An antibody Fv against a DXP reductoisomerase C-terminal domain

The site on this DXP reductoisomerase C-terminal domain-containing protein posed a problem of mixed chemistry. Carboxylates and arginines lay among proline and aromatic side chains, and the last helix ended in a glycine-rich tip that offered little besides backbone and a glutamate. A binder had to cover the nonpolar surface while finding partners for the polar groups it buried. All structures and binding outcomes described here were computed, and none was measured.

Target sequence: MRLAKEAGSSGCCLPAVYNAANEECVAAFVAGRLPFLGMVETLERVLDEAPDFDEPGTVEDVLAAETWARSHAQRIIGEGA

Starting Fv: VH: DVQLQESGPSLVKPSQTLSLTCSVTGDSVGERGWSWIRKFPGNRLEYMGYVDVDGTTNYNPSLKSRISITRDTSKNQYYLDLNSVTTEDTATYYCANKLLYYWGQGTLVTVSA VL: DIVLTQSPATLSVTPGNSVSLSCRASQSVQYDLHWYQQKSHESPRLLIKYVTVRDSGIPSRFRGRGRGTRFRLSINSVETEDFGMYFCQQSGRDPYTFGGGTKLEIK

Backbone model:
């Protein structure tokens, strides 16, 4: 896993970002607030717009990335993907 | 490509209502959240408020009793009404999407007797 | 409201040199901090969203960093088209707010 250690700041929390944003998209889809194609667009935008998070050294760092991802997914859904 | 264009009066008298229109091309007004921003003389920017895709609104508390943001999906437009204006409402007004990724060109509105 | 304080108010630079602009928030906005450029007689243009993510078409000489309450925009090797106003903006708490701006001008 040498490449994972060398990944620098970009993408270090991407699995957590993806999962957190996906949970928001599923909730919105079930509630009828987001069509299926809107879920894909929202997830792509969240991943494309994710900041370079600090490398995770603690649970708090991962939680901060997840919190951002949920909030941003909600903003995109409210803007209309 | 999405384009936003502000229109409305350039001069409004004190105590009147400032009414502006944002015409949207390249996207559907009903499918997105939209906002209004203004820039005062002296380069101070103020986020005035937005309307979300579901029609709910969120206004800057400094304006909440005076501001209304509405939309007309059949005309593909959304609107700003600002009641009871004073000379301190003189500013360049911009429409933009909710997240401020793209903006209209701006329209200067002067409030003067 | 979250107050964003930008410094310096004016920054004079010779083209080819590098500069760094500061934005400080009165309370944490985490990563919800964005940078805009506005030239005379133009609309604001998004440069950087969410601290570090350049908008499409923005040159790599623009780089952002920071977290929480302290943020910086760096411009490496300033070009003549870079002169103008720079604003930070937060979206971490309603209402969204802007900084007072930094004017970047030719030395």
């Amino acid at each position: 896993m040498r490449l994972a250690k060398e990944a620098g700041s970009s993408g270090c929390c991407l699995p957590a970002v993806y999962n957190a944003a996906n949970e928001e998209c599923v909730a919105a889809f079930v509630a009828g607030r987001l069509p299926f194609l809107g879920m894909v667009e929202t997830l792509e935008r969240v991943l494309d717009e994710a900041p370079d998070f600090d490398e995770p050294g603690t649970v708090e760092d991962v939680l901060a990335a997840e919190t951002w991802a949920r909030s941003h997914a909600q903003r995109i859904i409210g803007e209309g993907a | 490509d999405v384009q936003l264009q502000e229109s409305g009066p350039s001069l409004v008298k004190p105590s009147q209502t400032l009414s502006l229109t944002c015409s949207v091309t390249g996207d559907s007004v009903g499918e997105r959240g939209w906002s209004w921003i203004r820039k005062f003389p002296g380069n101070r920017l103020e986020y005035m408020g937005y309307v979300d895709v579901d029609g709910t609104t969120n206004y800057n508390p400094s304006l909440k009793s005076r501001i209304s943001i509405t939309r007309d999906t059949s005309k593909n437009q959304y609107y700003l009404d600002l009641n009871s204006v004073t000379t301190e409402d003189t500013a360049t007004y911009y429409c933009a999407n909710k997240l401020l990724y793209y903006w209209g060109q701006g329209t200067l509105v002067t409030v003067s007797a | 409201d979250i107050v964003l304080t930008q410094s310096p108010a004016t920054l004079s630079v010779t083209p080819g040199n590098s500069v760094s602009l500061s934005c400080r928030a009165s309370q944490s906005v985490q990563y919800d901090l964005h940078w805009y450029q506005q030239k005379s007689h133009e609309s604001p243009r998004l440069l950087i969203k969410y601290v570090t993510v350049r908008d499409s078409g923005i040159p790599s000489r623009f780089r952002g960093r920071g977290r929480g309450t302290r943020f910086r925009l760096s411009i490496n090797s300033v070009e003549t088209e870079d002169f103008g106003m720079y604003f930070c903006q937060q979206s971490g708490r309603d209402p969204y707010t802007f900084g007072g701006g930094t004017k970047l001008e030719i030395k």

Numbering is sequential along each chain, rather than by an antibody convention. H: and L: mark the binder's heavy and light chains, and unprefixed residues belong to the target. In the starting model, the heavy-chain loops gathered around G78, E79 and G80, while the light chain faced E49 to D54 and the helix bearing W68, H72 and R75. Each mutant was made from, and compared with, the best design so far, called the baseline.

1. With L:Y31L, predicted binding went down. The tyrosine in CDR-L1 had rested against P51 and F53, and the leucine mutant could not be placed reliably on the target. A flat ring probably suited that proline and phenylalanine surface better than a shorter, branched side chain.

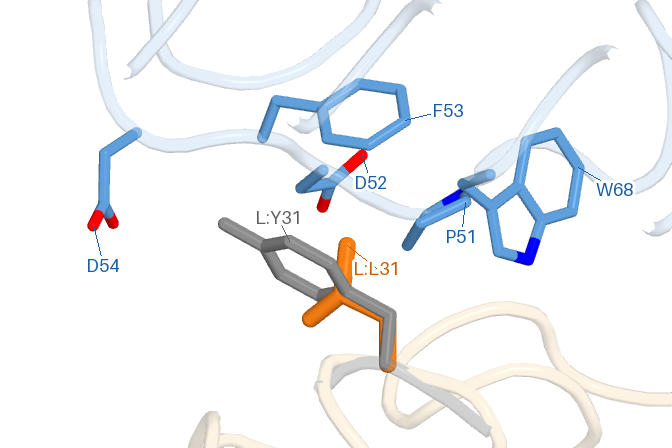
L:Y31L is laid onto the earlier pose near P51, F53 and W68, with the old side chain gray, the new one orange and target residues blue. Dashes in these pictures mark polar contacts in a single prediction; only those that persist from model to model count as bonds in the text.

2. Once H:R32K was introduced, the Fv was predicted to bind about as tightly as before. The CDR-H1 arginine had donated a hydrogen bond to the G80 backbone, whereas lysine only brushed E79, G80 and A81. That bond apparently mattered little, at least while a long, basic residue remained. The baseline was kept.

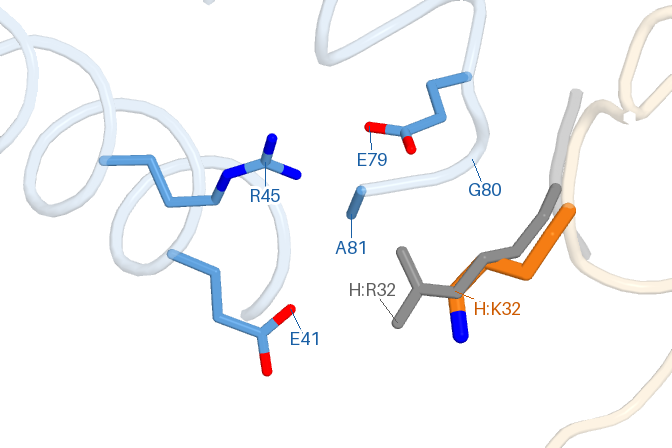
H:R32K is shown with E79, G80 and A81.

3. In the H:L99H mutant, predicted recognition was poorer than in the baseline. The CDR-H3 leucine had lain against E79, and with histidine the docking became uncertain. A small polar ring may have been a poor substitute for that nonpolar contact, but there were no dependable new contacts to test the idea against.

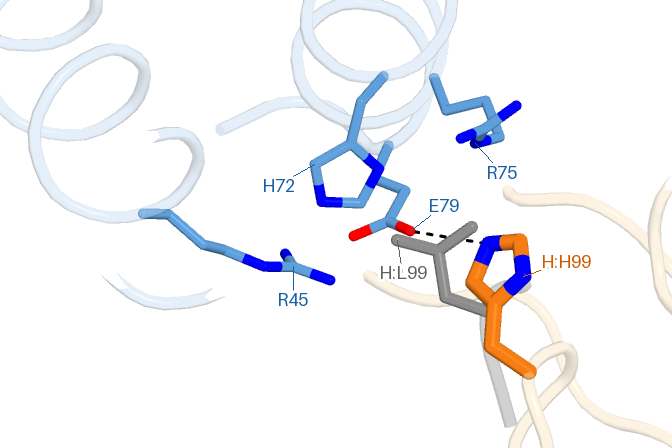
H:L99H is shown with R45, H72, R75 and E79.

4. The next mutant combined H:R32Y and L:T52K, and the computed verdict was destabilizing for binding. The arginine had bonded to the G80 backbone, and the CDR-L2 threonine had nestled against D52 and bonded to its backbone. No trustworthy pose emerged. Lysine might seem a natural partner for an aspartate, but it could hardly reproduce threonine's short reach to the main chain. Either replacement could have caused the loss.

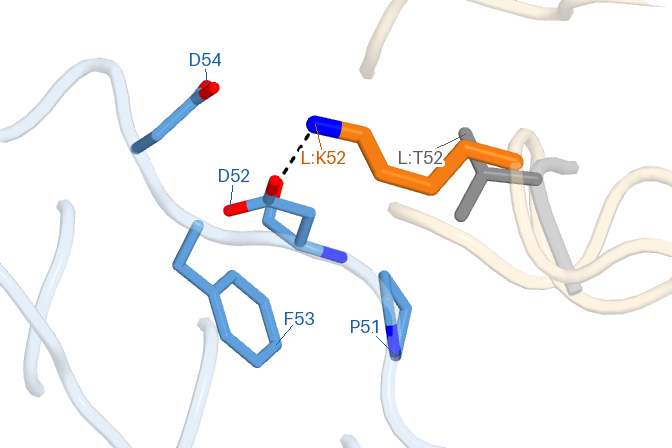
The L:T52K replacement is shown with P51, D52, F53 and D54.

5. Under L:Y50F, modelled binding was better. This CDR-L2 tyrosine had contacted P51, W68, H72 and R75, hydrogen bonding to the last two. Phenylalanine gave up those bonds and the R75 contact, stayed against P51, W68 and H72, and added E49. The ring therefore seemed to be the useful part, and the hydroxyl may have cost more to bury than its bonds repaid. This mutant became the baseline.

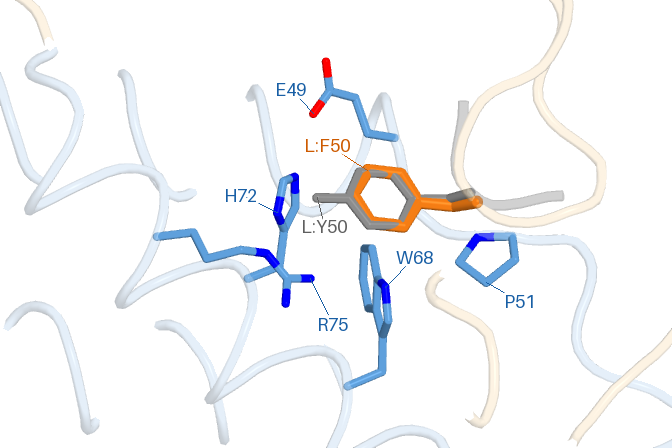
L:Y50F is shown among E49, P51, W68, H72 and R75.

6. With L:Y31F and L:F50I together, binding was expected to decrease sharply. The original rings had met P51 from neighbouring loops, L:Y31 also covering F53 and L:F50 covering E49, W68 and H72. The mutant found no convincing position on the target. Losing the aromatic face at L:50 was a plausible cause, although the missing hydroxyl at L:31 could not be cleared of blame.

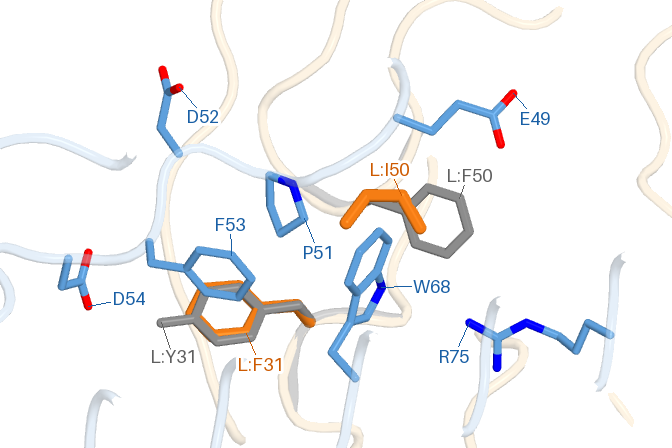
L:F50I and L:Y31F are laid onto the earlier pose near E49, P51, F53 and W68.

7. With H:L99W, predicted binding went down. Leucine had contacted E79, while tryptophan lay against both R75 and E79 and hydrogen bonded to the glutamate. Elsewhere, however, the main-chain bonds from H:G33 to E79 and from H:V53 to G78 disappeared, as did the contact of H:D52 with G78. In these surroundings, the indole seemed to gain its own contacts at the expense of its neighbours' hold on the helix tip.

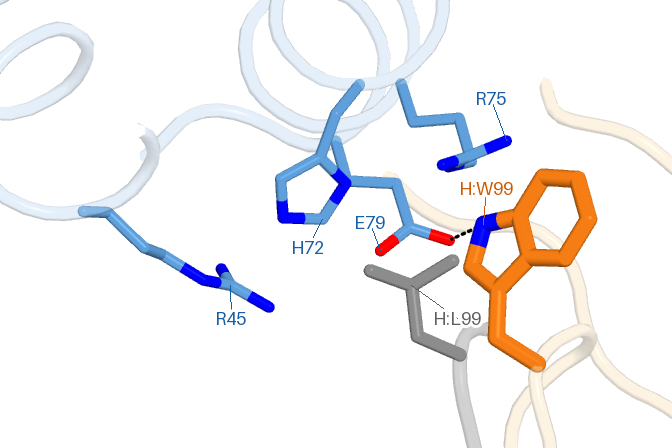
H:L99W is shown with R45, H72, R75 and E79.

8. Once L:D32F and L:F50H were introduced, the Fv became a much weaker binder in the prediction. The CDR-L1 aspartate had formed a salt bridge with R75 and a hydrogen bond with W68, and L:F50 had covered the patch around P51 and W68. The new complex was too uncertain to interpret. The pair removed a complementary charge and made a nonpolar contact more polar, and the two effects could not be separated.

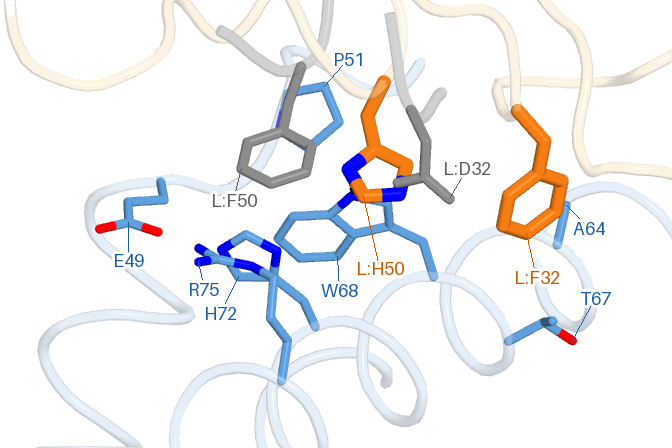
L:F50H and L:D32F are shown with P51, W68, H72 and R75.

9. In the L:S91R mutant, computed recognition was poorer than in the baseline. The CDR-L3 serine had only grazed R75. Arginine brought a positive charge close to that target arginine, and the hydrogen bond between L:D32 and W68 was lost. Repulsion between like charges was the simplest explanation.

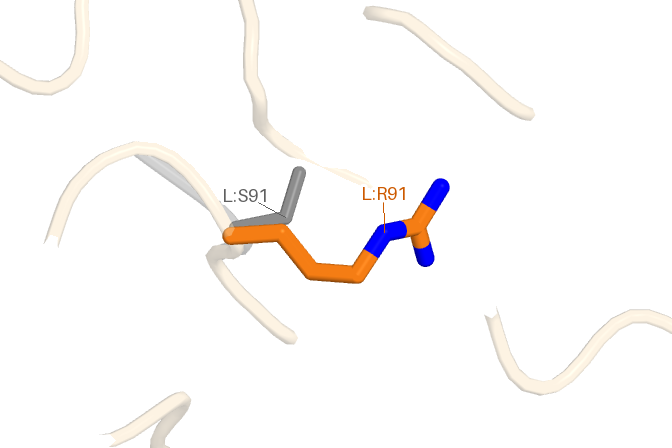
L:S91R is shown with no target residue near enough to be drawn.

10. For H:K98Y, the predicted verdict was stabilizing for binding. In the baseline, this CDR-H3 lysine made only glancing contact with R75, whereas tyrosine settled against R75, G78 and E79. A broad ring probably fitted the helix tip better, and it also removed a positive charge near R75. H:D54 gained a salt bridge with R33 of the target. The bond from L:D32 to W68 vanished here too, so it was evidently dispensable. The replacement was carried forward.

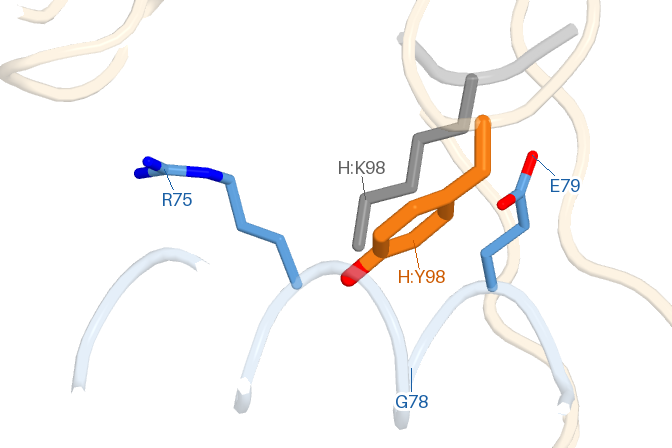
H:K98Y is shown with R75, G78 and E79.

11. Under H:Y98F with H:L99A, modelled binding was worse. Phenylalanine retained E79 but lost tyrosine's contacts with R75 and G78. Alanine scarcely reached R45 and E79, where leucine had pressed against R75 and E79. The H:N97 bond to E79, the H:D52 contact with G78 and the H:D54 salt bridge to R33 also went. Trimming both side chains seemed to loosen the heavy chain's grip, though the share of each was unknown.

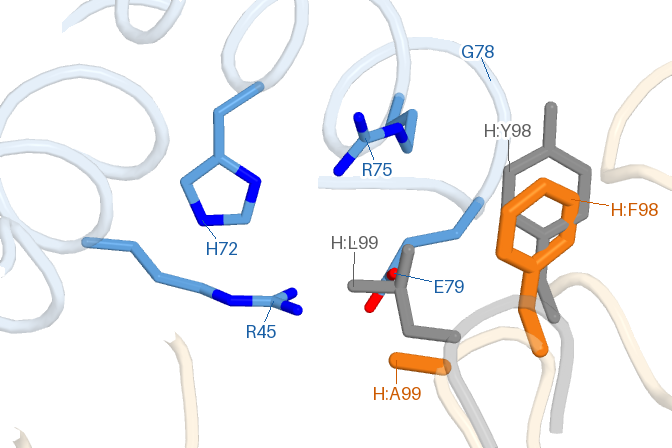
H:Y98F and H:L99A are shown with R45, R75, G78 and E79.

12. With H:D52N and H:L99W together, binding was expected to increase over the baseline. In CDR-H2, aspartate had simply touched G78, while asparagine hydrogen bonded to its backbone. Tryptophan spread across R45, H72, R75 and I76, well beyond leucine's reach, and bonded to E79. The tip rearranged: H:Y50 engaged G80, H:V53 released G78, and H:G33 changed its bonding to E79. The same tryptophan had been unfavorable in mutant 7, so its value probably depended on H:N52, H:Y98 or both, unless the asparagine supplied the gain by itself. Removing a negative charge near E79 may also have helped. Both replacements entered the baseline.

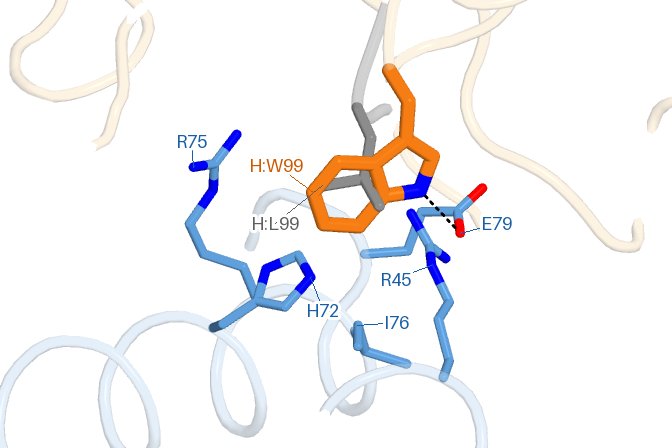
The H:L99W replacement is shown among R45, H72, R75, I76 and E79.

13. With H:G33S, predicted binding stayed put. The CDR-H1 glycine had bonded to E79 through its backbone. Serine preserved that bond, added one to the E79 main chain and leaned against the residue, but H:V53 lost its own contact with E79. Gain and loss apparently cancelled, and glycine was retained.

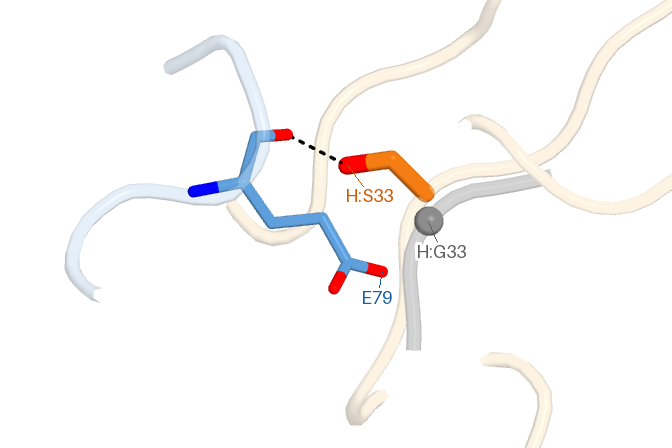
H:G33S is shown beside E79.

14. Once H:D54S and L:V53T were introduced, the Fv became a tighter binder in the prediction. Neither aspartate nor serine at H:54 had a persistent target contact by this stage. In CDR-L2, threonine kept valine's contact with E49 and added hydrogen bonds to the backbone of E49 and A50, supplying a polar group with little change of shape. Meanwhile H:Y50 shifted from G80 to E79 and bonded to it, as did H:N52, while H:G33 lost its bond there. Threonine offered the more direct explanation, but shedding a charge opposite an acidic target could also have contributed. Both were carried forward.

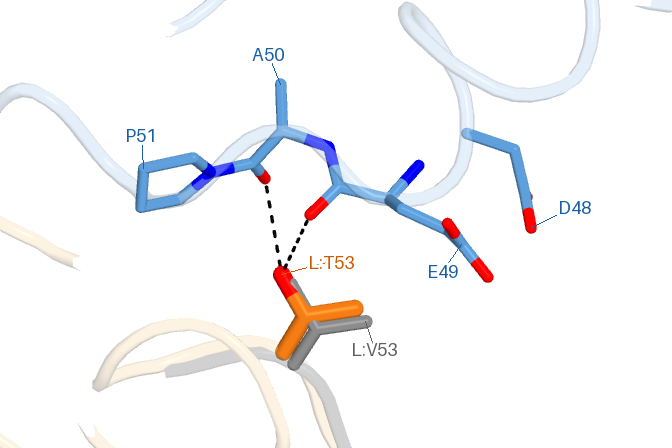
The L:V53T replacement is shown with D48, E49, A50 and P51.

15. In the mutant carrying H:R32L and H:N52H, predicted recognition was far poorer than in the baseline. Arginine had rested on A81, whereas leucine made only faint contact with E79 and A81. Histidine bonded to the G78 backbone in place of asparagine's bond to E79, and H:Y50 and H:V53 lost their bonds to E79 too. Disruption of this network was the likely cause, although neither replacement was tested alone.

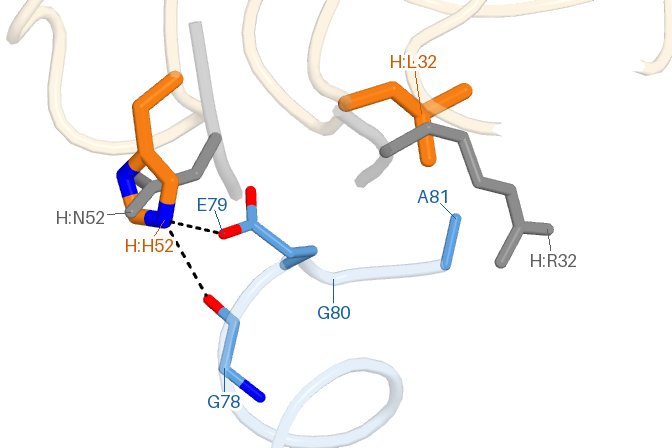
H:N52H and H:R32L are shown with G78, E79, G80 and A81.

16. For L:F50S, the computed verdict was strongly destabilizing for binding. Of phenylalanine's partners E49, P51, W68 and H72, serine retained only P51. The heavy chain shifted as well, with H:Y50 and H:N52 releasing E79. New hydrogen bonds from H:G33 to E79, H:S54 to A81 and H:Y98 to R75 did not compensate. This single replacement gave the clearest evidence that the position needed a large, nonpolar face.

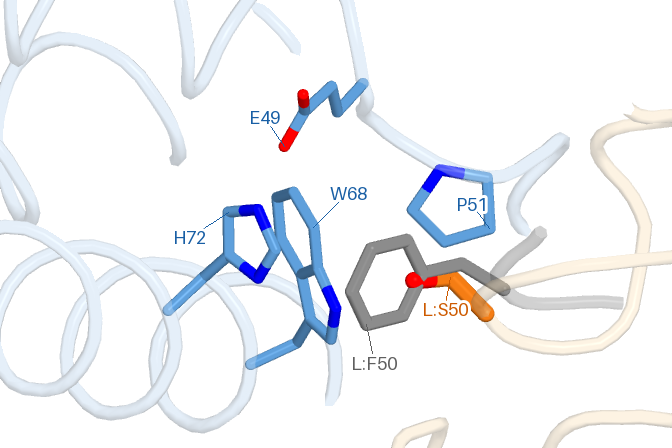
L:F50S is shown with E49, P51, W68 and H72.

The best design was mutant 14, carrying H:D52N, H:D54S, H:K98Y, H:L99W, L:Y50F and L:V53T. It was predicted to bind far better than the starting Fv, with a confidently modelled interface.

Final Fv: VH: DVQLQESGPSLVKPSQTLSLTCSVTGDSVGERGWSWIRKFPGNRLEYMGYVNVSGTTNYNPSLKSRISITRDTSKNQYYLDLNSVTTEDTATYYCANYWLYYWGQGTLVTVSA VL: DIVLTQSPATLSVTPGNSVSLSCRASQSVQYDLHWYQQKSHESPRLLIKFVTTRDSGIPSRFRGRGRGTRFRLSINSVETEDFGMYFCQQSGRDPYTFGGGTKLEIK

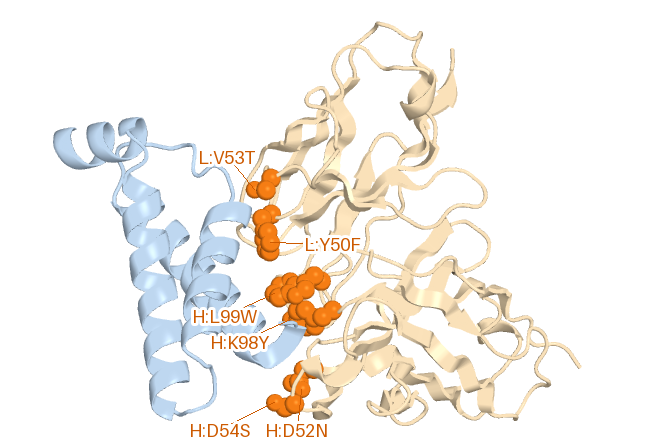
The final complex is shown with the target pale blue, the binder pale orange and the side chains that differ from the start as orange spheres.

Taken together, the predictions favored aromatic cover surrounded by well-placed hydrogen bonds. On the light chain, that meant phenylalanine at L:50 against P51, W68 and H72, and tyrosine at L:31 against P51 and F53. Threonines at L:52 and L:53 suited the exposed backbone from E49 to D52. L:K49 and H:Y101 held E49, and L:R67 paired with D61, though these positions were never varied.

On the heavy chain, the predictions favored tyrosine at H:98 against the helix tip and neutral hydrogen-bonding groups around E79, supplied by H:Y50, H:N52 and the H:V53 backbone. Tryptophan at H:99 covered R45, H72, R75 and I76, but was part of a gain only alongside H:Y98 and H:N52. Lysine at H:32 and serine at H:33 were tolerated without benefit. The changes to avoid were shrinking the light-chain rings, adding positive charge beside R75, trimming the CDR-H3 pair and disturbing the network around E79. Extra hydrogen bonds alone were no guarantee of better predicted binding.